# A nanobody interface with an Hsp90 activator homologue

The target was Activator of Hsp90 ATPase homologue 1/2-like C-terminal domain-containing protein.

Target sequence: MTQPVLIRAAKPETFTVERDYDHPVSLVFWAFTDLEAKQMWYGGKPKWEVTHHTLDLTVGGWEKWRGRPHGDAPWMTNDGFYLDILPDERIIHQYTMTMDGKLFTVSQQVLEFASKGQGSHIRLTEQILFIDGVDHLEDRISGTQGMLDSLNAHLDTLPEKQK

Starting nanobody, numbered sequentially rather than by an antibody scheme: EVQLVESGGGLVQPGGSLRLSCAASGFTIDVYDMSWVRQAPGKGLEWIGRINMWGTASYNPSLESLVTISRDNSKNTLYLQMNSLRAEDTATYYCARNWNPSSVSIEDLDYWGQGTTVTVSS

Folding the sequences together gives this model.
């Protein structure tokens, strides 16, 4: 019996996404780092089905996430661990993603936070390996932009006393 | 009940432009990838393109210069802009819902509209 020849690929890419928020840097950093806060906006919330999300914000700690956009979609995971954490300034983590248990993303990501007037500026830089052609750069960029827009929308709904 | 209703078809002169709409009900399009497919008279289905839930589109390479797919999640509506239309673009145009993220396969389209007919003729 001959096995088929499988062409496996790892496609490296780098991208950067930036956003301005009308919110102080400390609030934006908190929204990325407090599990309960992050659960209000991250991973397609409120519309996605999310069944697992834990976060241990320490160097070497893990964030683990499992969800899907709708009841017919395959299950996805996003599991990462932290390499560097500077409060209100920078987070570096590495993560993988699977779809129905099959690895399709290996990434490292740098989030940089800065004050900008009374608001803040975020720069997200990612070095990513796309595994076996499941996902593509433009789709990942648009998903990342959508996630950051969801954060802005969420922060805009918070009561004034929390801001 | 999931429904997709295309509109905007009709007669257009060669070289003209037309925008088709697809109104969705029974679900929200903002968590689905959405596709356009066409069928010329007496021909098989031809995939036109797909727009992901984030607004990024992928197109059939043979049509990429002629079409633009967009979505308006606040109106739960998908659009197909067609330019520089030719007689060979005469077809029934369907919108359809992708159940499988990032898929471009017609086999992964679970709900289809009734279609709207575009005729390109003098």
């Amino acid at each position: 019996m001959t096995q088929p020849v499988l062409i496996r690929a790892a496609k490296p890419e780098t991208f950067t996404v930036e956003r301005d928020y009308d919110h102080p840097v400390s609030l934006v950093f908190w929204a990325f780092t407090d599990l309960e806060a992050k659960q209000m906006w991250y991973g397609g919330k409120p519309k996605w089905e999310v069944t697992h999300h834990t976060l241990d914000l320490t160097v070497g700690g893990w964030e683990k996430w499992r969800g899907r956009p709708h009841g017919d979609a395959p299950w996805m995971t996003n599991d990462g661990f932290y390499l560097d954490i500077l409060p209100d300034e920078r987070i570096i983590h590495q993560y993988t993603m699977t779809m129905d248990g099959k690895l399709f993303t290996v990434s490292q990501q740098v989030l940089e936070f800065a004050s900008k007037g009374q608001g803040s500026h975020i720069r997200l830089t990612e070095q990513i390996l796309f595994i076996d052609g499941v996902d593509h750069l433009e789709d990942r960029i648009s998903g990342t932009q959508g996630m950051l827009d969801s954060l802005n929308a969420h922060l805009d709904t918070l009561p004034e006393k929390q801001k | 009940e999931v429904q997709l209703v295309e509109s905007g078809g009709g007669l257009v002169q060669p070289g003209g432009s037309l925008r088709l709409s697809c109104a969705a009900s029974g679900f929200t399009i903002d968590v689905y990838d959405m596709s356009w497919v066409r069928q010329a008279p007496g021909k098989g289905l031809e995939w036109i393109g797909r727009i992901n839930m984030w607004g990024t589109a992928s197109y059939n390479p043979s049509l990429e210069s002629l079409v633009t797919i967009s979505r308006d999640n606040s109106k739960n509506t998908l659009y197909l802009q067609m330019n520089s239309l030719r007689a060979e673009d005469t077809a029934t145009y369907y919108c359809a819902r992708n159940w499988n993220p990032s898929s471009v396969s017609i086999e992964d389209l679970d709900y289809w509209g009734q279609g709207t007919t575009v005729t390109v003729s003098s």

All structures and outcomes described here were computed, not measured.

## CDR2 and the target helix

Once W54Y was made in the binder in round 1, the predicted interaction with the target was severely undermined. In the starting design, which remained the parent, W54 of CDR2 lay against target S142, G143 and G146. Glycines leave a helix surface open to a broad, flat ring, and tyrosine may have covered too little of it in this setting. The variant had no reliable pose with which to check that idea.

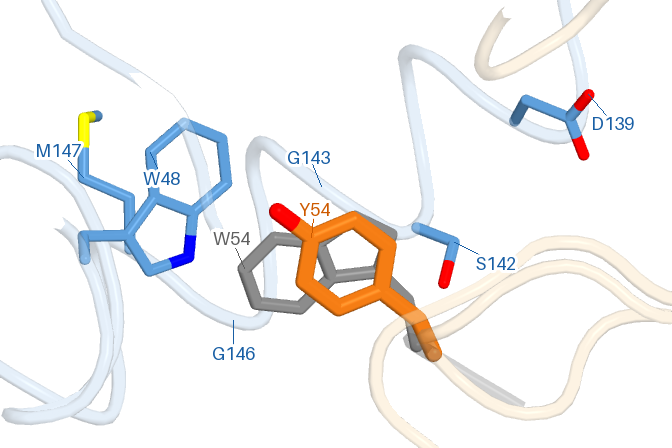
W54Y, with the old side chain in gray, the new one in orange and target residues, including S142, G143 and G146, in blue. Throughout, dashed lines are the polar contacts of just the one model drawn; the text counts only contacts that most of the models share.

Versus the parent, the round 2 combination of N52R, W54N and T56K was predicted to bind far worse. Binder N52 had hydrogen-bonded to target D139 and S142, while T56 had touched target E138 and also bonded to S142. Long cationic side chains might seem suited to this acidic helix, but they replaced short polar ones just as the ring at 54 was removed. No dependable complex emerged.

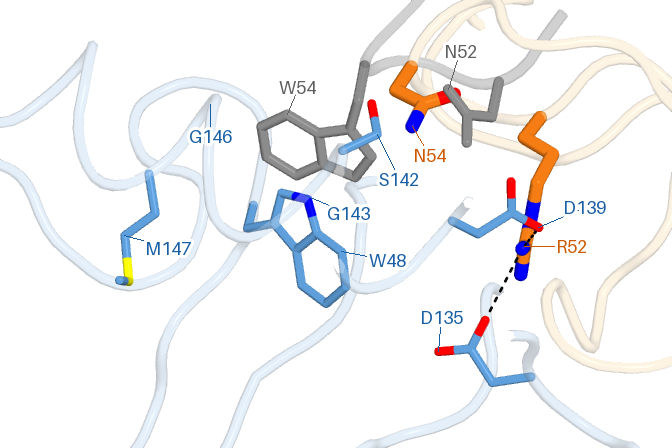
W54N and N52R beside target D135, D139, S142 and G143.

For the T28R, R50K and W54Y variant of round 3, the computed affinity declined steeply. Binder T28 had only grazed target K47, whereas R50 had formed a salt bridge with target D139, which a shorter lysine might not reproduce. The new placement was uncertain, and W54Y had already been costly alone, so little could be concluded about the other two substitutions.

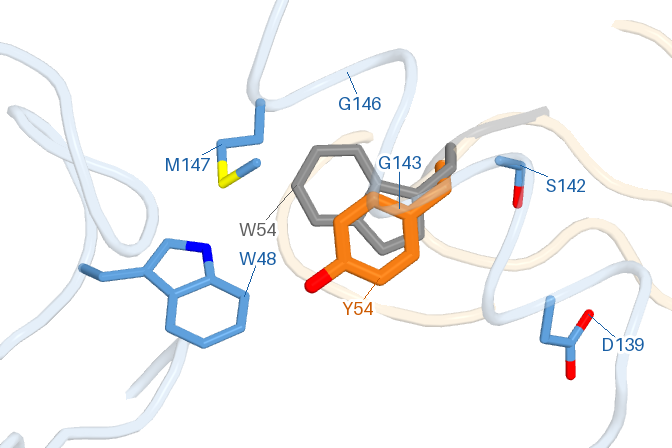
W54Y laid onto the parent's pose, near target W48, S142, G143 and G146.

Once M53L was made in round 4, the modelled interaction was weakened. Binder M53 had rested against target W48 and P69. Leucine is also hydrophobic, but its branched side chain may have fitted these rings less readily than flexible methionine. The variant could not be placed securely, and the parent was kept.

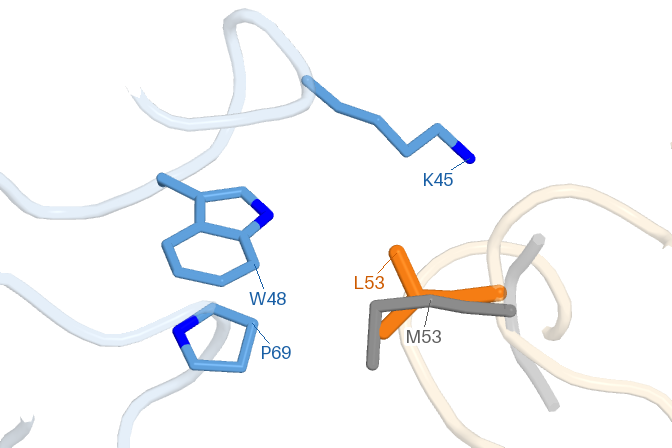
M53L beside target K45, W48 and P69.

## CDR1 and the other binding loops

Versus the parent, V31W, W54Q and N98Q together were predicted to bind much more weakly in round 5. Binder V31 had packed against target K47 and P69, and N98 had just brushed target H70. Added bulk in CDR1 or loss of the ring facing the helix could each have mattered, but the variant's contacts remained unresolved.

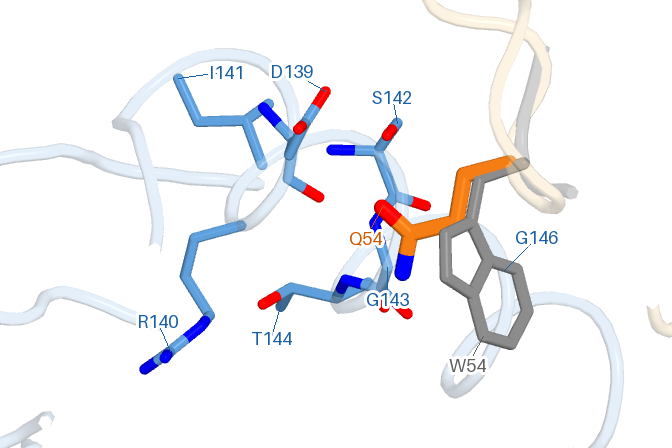
W54Q superimposed on the parent's pose, along target D139, S142, G143 and G146.

For the V31S, T56N and W99S variant of round 6, the predicted affinity fell sharply. W99 in CDR3 had leaned on target D72 and made a backbone hydrogen bond to target H70. Serine offered much less packing surface there and less at 31, while asparagine at 56 may have disturbed the bond to target S142. No trustworthy pose was obtained, and the loss could not be assigned to one substitution.

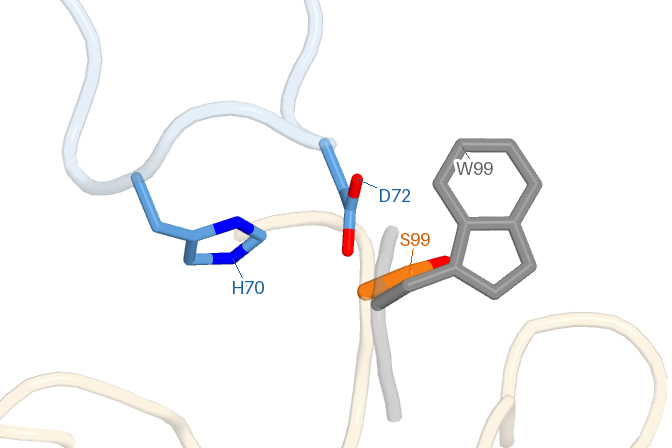
W99S beside target H70 and D72.

Once D30E and W54S were made in round 7, the computed interaction was greatly undermined. Binder D30 had packed against target K47 and formed a salt bridge with it. Glutamate kept the charge at a longer reach, whereas serine gave up the whole ring at 54. The latter seemed the likelier cause, although it was not tested alone and the binding geometry was unclear. The starting design was still the parent.

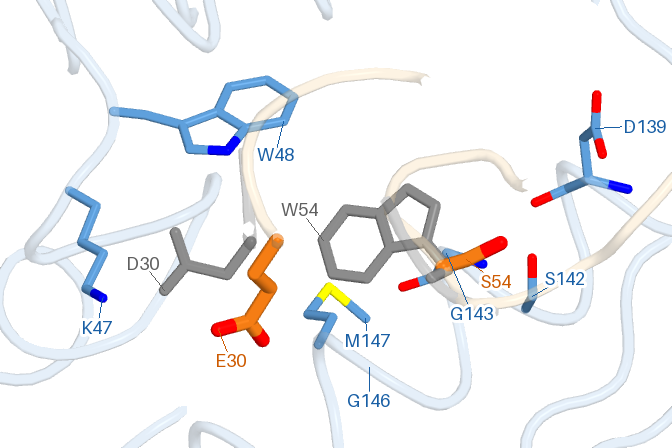
W54S and D30E laid onto the parent's pose, with target K47, S142, G143 and G146.

Versus the parent, the round 8 combination of V31D, W54Y and N100R was predicted to bind far better, and it became the new parent. Binder D31 traded valine's packing for a salt bridge with target K47. Where binder N100 had scarcely reached target P74, R100 packed against P74 and M99 and formed a salt bridge with target D100. Y54 covered the same helix residues as tryptophan had.

Elsewhere, binder Y32 gained a hydrogen bond to target D72, and binder S102 settled against target D135. Against these gains, binder D33 approached the like charge of target D139, D30 and M53 lost their packing on target K47 and W48 respectively, and W99 lost its backbone bond to target H70. Since W54Y alone had been harmful, V31D, N100R or both apparently more than compensated, plausibly by pairing charges on separate target loops.

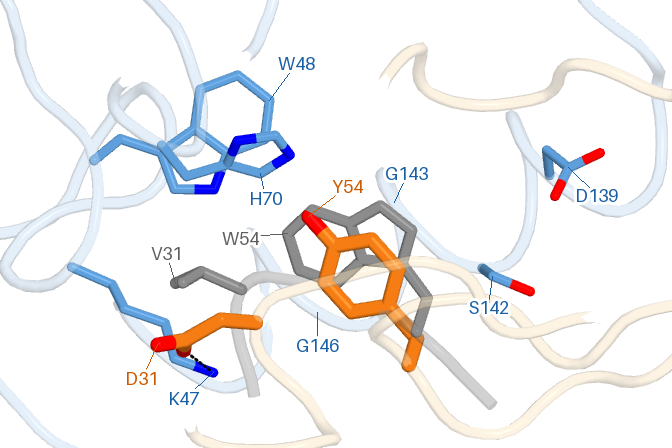
W54Y and V31D with target K47, S142, G143 and G146.

## Around target D72 and D139

For the R97H and S102H variant of round 9, the expected affinity dropped far below that of the new parent. Binder R97 had formed a salt bridge with target D72. Binder S102 had fitted against target D135 and D139, with a hydrogen bond to D135 and a backbone bond to H136. Histidine, shorter than arginine and mostly neutral, probably could not maintain the salt bridge. Its effect at 102 was unknown, as no convincing pose was found.

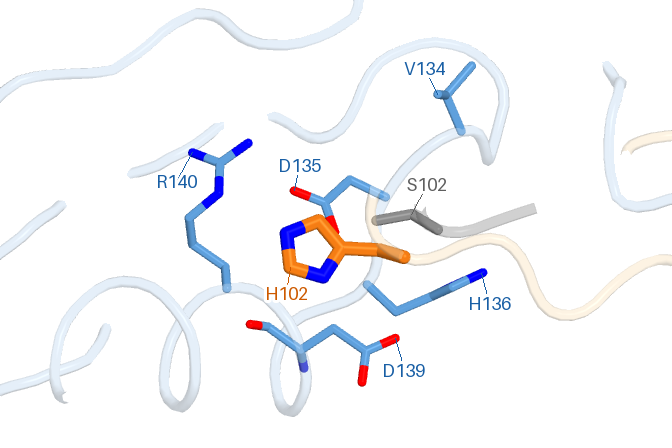
S102H among target V134, D135, H136 and D139.

Once Y54T was made in round 10, the predicted interaction was badly weakened. Binder Y54 had covered target S142, G143 and G146, and the threonine variant had no well-defined placement. This single substitution suggested that the helix still needed a broad ring, even with the added charges available.

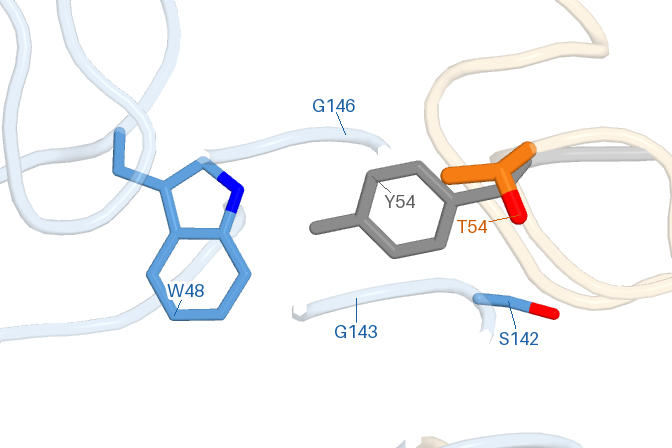
Y54T overlaid on the parent's pose, facing target W48, S142, G143 and G146.

Versus the parent, N52H with P101A was computed to bind far worse in round 11. Binder N52 had hydrogen-bonded to target D139, and P101 had nestled against target P69, A73 and P74. Histidine may have spoiled the bond's geometry, while alanine may have reduced packing and loosened CDR3. The modelled complex was too uncertain to distinguish these possibilities.

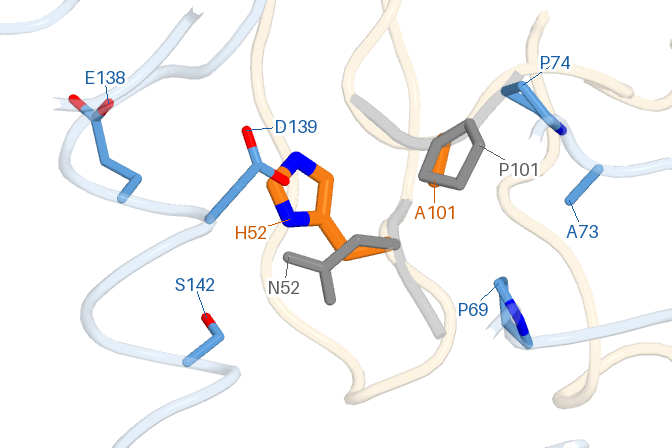
P101A and N52H laid onto the parent's pose, with target P69, A73, P74 and D139.

For the D31K and Y32W variant of round 12, the predicted affinity declined. Binder K31 touched target P46 in place of the salt bridge to K47. W32 packed against target H70 and D72 but lacked tyrosine's hydrogen bond to D72. The salt bridge from binder D30 to K47 also disappeared, as did the packing of binder W99 on D72 and P101 on target A73. Reversing a charge beside a target lysine was a plausible cause, though its effect was not separated from that of the larger ring.

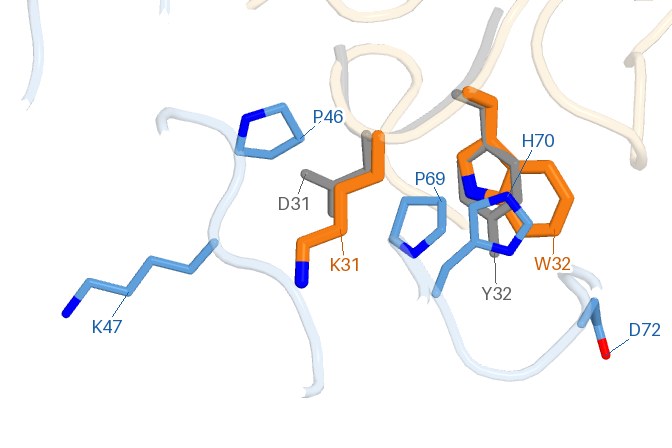
Y32W and D31K beside target P46, K47, H70 and D72.

Once Y32F, R97K and S102E were made in round 13, the modelled interaction was severely undermined. Binder Y32 and R97 had both engaged target D72. Phenylalanine lacked the hydroxyl for hydrogen bonding, and lysine lacked arginine's broad charged group. Glutamate at 102 also put a negative charge where serine had met target D135 and D139. Repulsion was a reasonable inference, but no firm pose supported it.

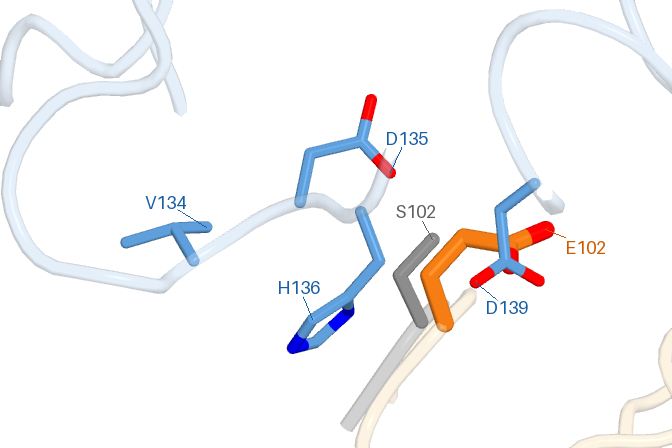
S102E superimposed on the parent's pose, near target D135, H136 and D139.

Versus the parent, the round 14 set of Y32M, N52G and Y54K was predicted to bind much worse. It removed the binder side chains that had hydrogen-bonded to target D72 and D139, along with the rings that had met target H70 and the helix glycines. Flexible replacements presumably offered less complementary surfaces, although their contacts could not be established. The round 8 design remained the parent.

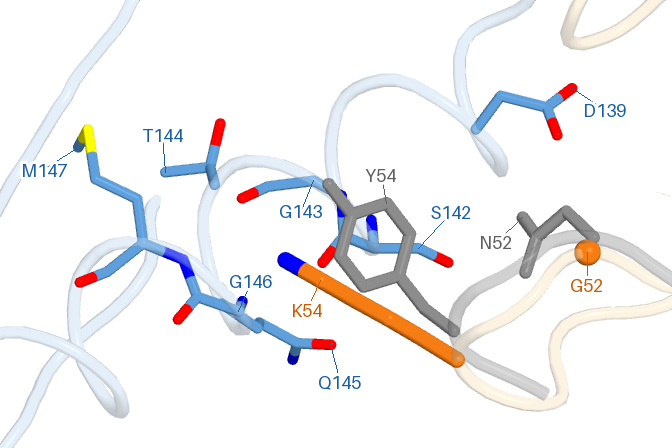
Y54K and N52G laid onto the parent's pose, along target D139, S142, G143 and G146.

## CDR3 beside target H136

For the Y54W and S102F variant of round 15, the predicted affinity improved, and both substitutions were carried forward. Binder W54 packed against target W48, S142 and G143, no longer reaching G146. F102 gave up serine's hydrogen bond to target D135 but kept the packing on D135 and D139 and the backbone bond to H136. It also reached the hydrophobic target residues M99, F104 and V134. Binder M53 regained contact with W48, and binder D33 no longer lay close to D139. Greater burial of nonpolar surface probably helped, although neither substitution could be credited alone.

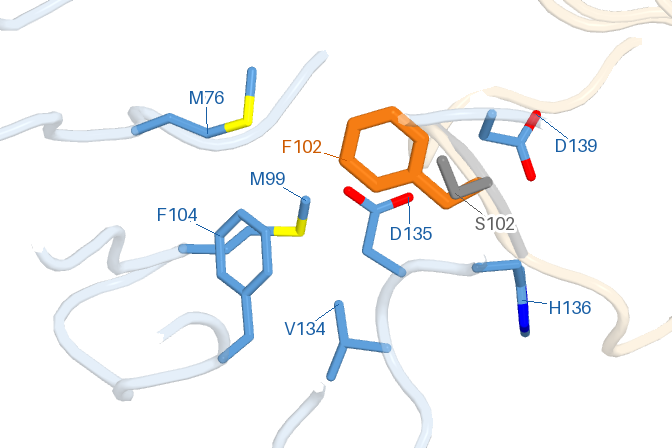
S102F among target M99, F104, V134, D135, H136 and D139.

Once V104D was made in round 16, the predicted interaction was strengthened, and the substitution was retained. Binder V104 had made only glancing contact with target H136, whereas D104 formed a hydrogen bond to it. A carboxylate is a good acceptor for a histidine ring's NH. That bond may have outweighed the renewed closeness of binder D33 to target D139 and the lost contact between binder F102 and target F104.

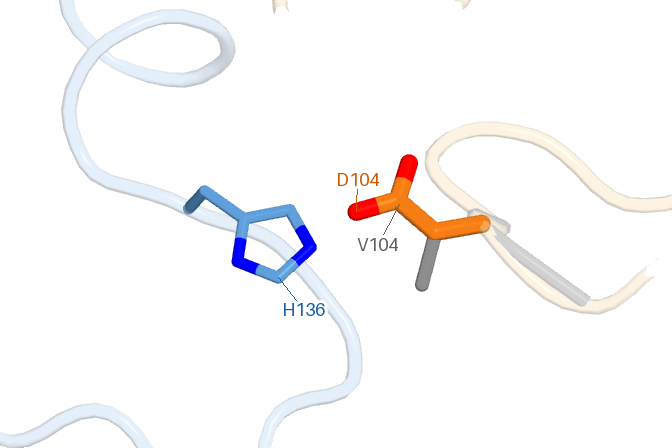
V104D beside target H136.

## The interface as a whole

The round 16 design was the best overall and was predicted to bind far better than the start. It carried V31D, N100R, S102F and V104D, with tryptophan back at 54.

Final sequence: EVQLVESGGGLVQPGGSLRLSCAASGFTIDDYDMSWVRQAPGKGLEWIGRINMWGTASYNPSLESLVTISRDNSKNTLYLQMNSLRAEDTATYYCARNWRPFSDSIEDLDYWGQGTTVTVSS

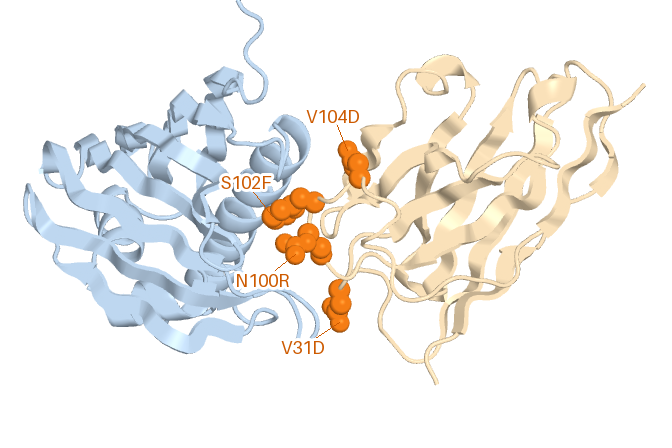
The final complex, with the target in pale blue, the binder in pale orange and the side chains that differ from the start as orange spheres.

The predictions favored a binder that matched the target's scattered charges. Acidic D30 and D31 faced target K47, while binder arginines at 50, 97 and 100 met target D139, D72 and D100, respectively. Hydrogen bonds ran from binder Y32, N52, T56 and D104 to target D72, D139, S142 and H136, in that order. Of these positions, only 104 was tested alone.

For packing, the predictions favored a large aromatic ring at binder position 54 over the helix, either tryptophan or, alongside D31 and R100, tyrosine. They preferred methionine to leucine at 53, against target W48 and P69. The best design also placed W99 and P101 on the target loop around P74, and F102 against target M99. The changes to avoid were a nonaromatic residue at 54 and, on the weaker evidence of combined substitutions, a positive charge at 31, a negative charge at 102, and loss of the side chains that engaged target D72 and D139.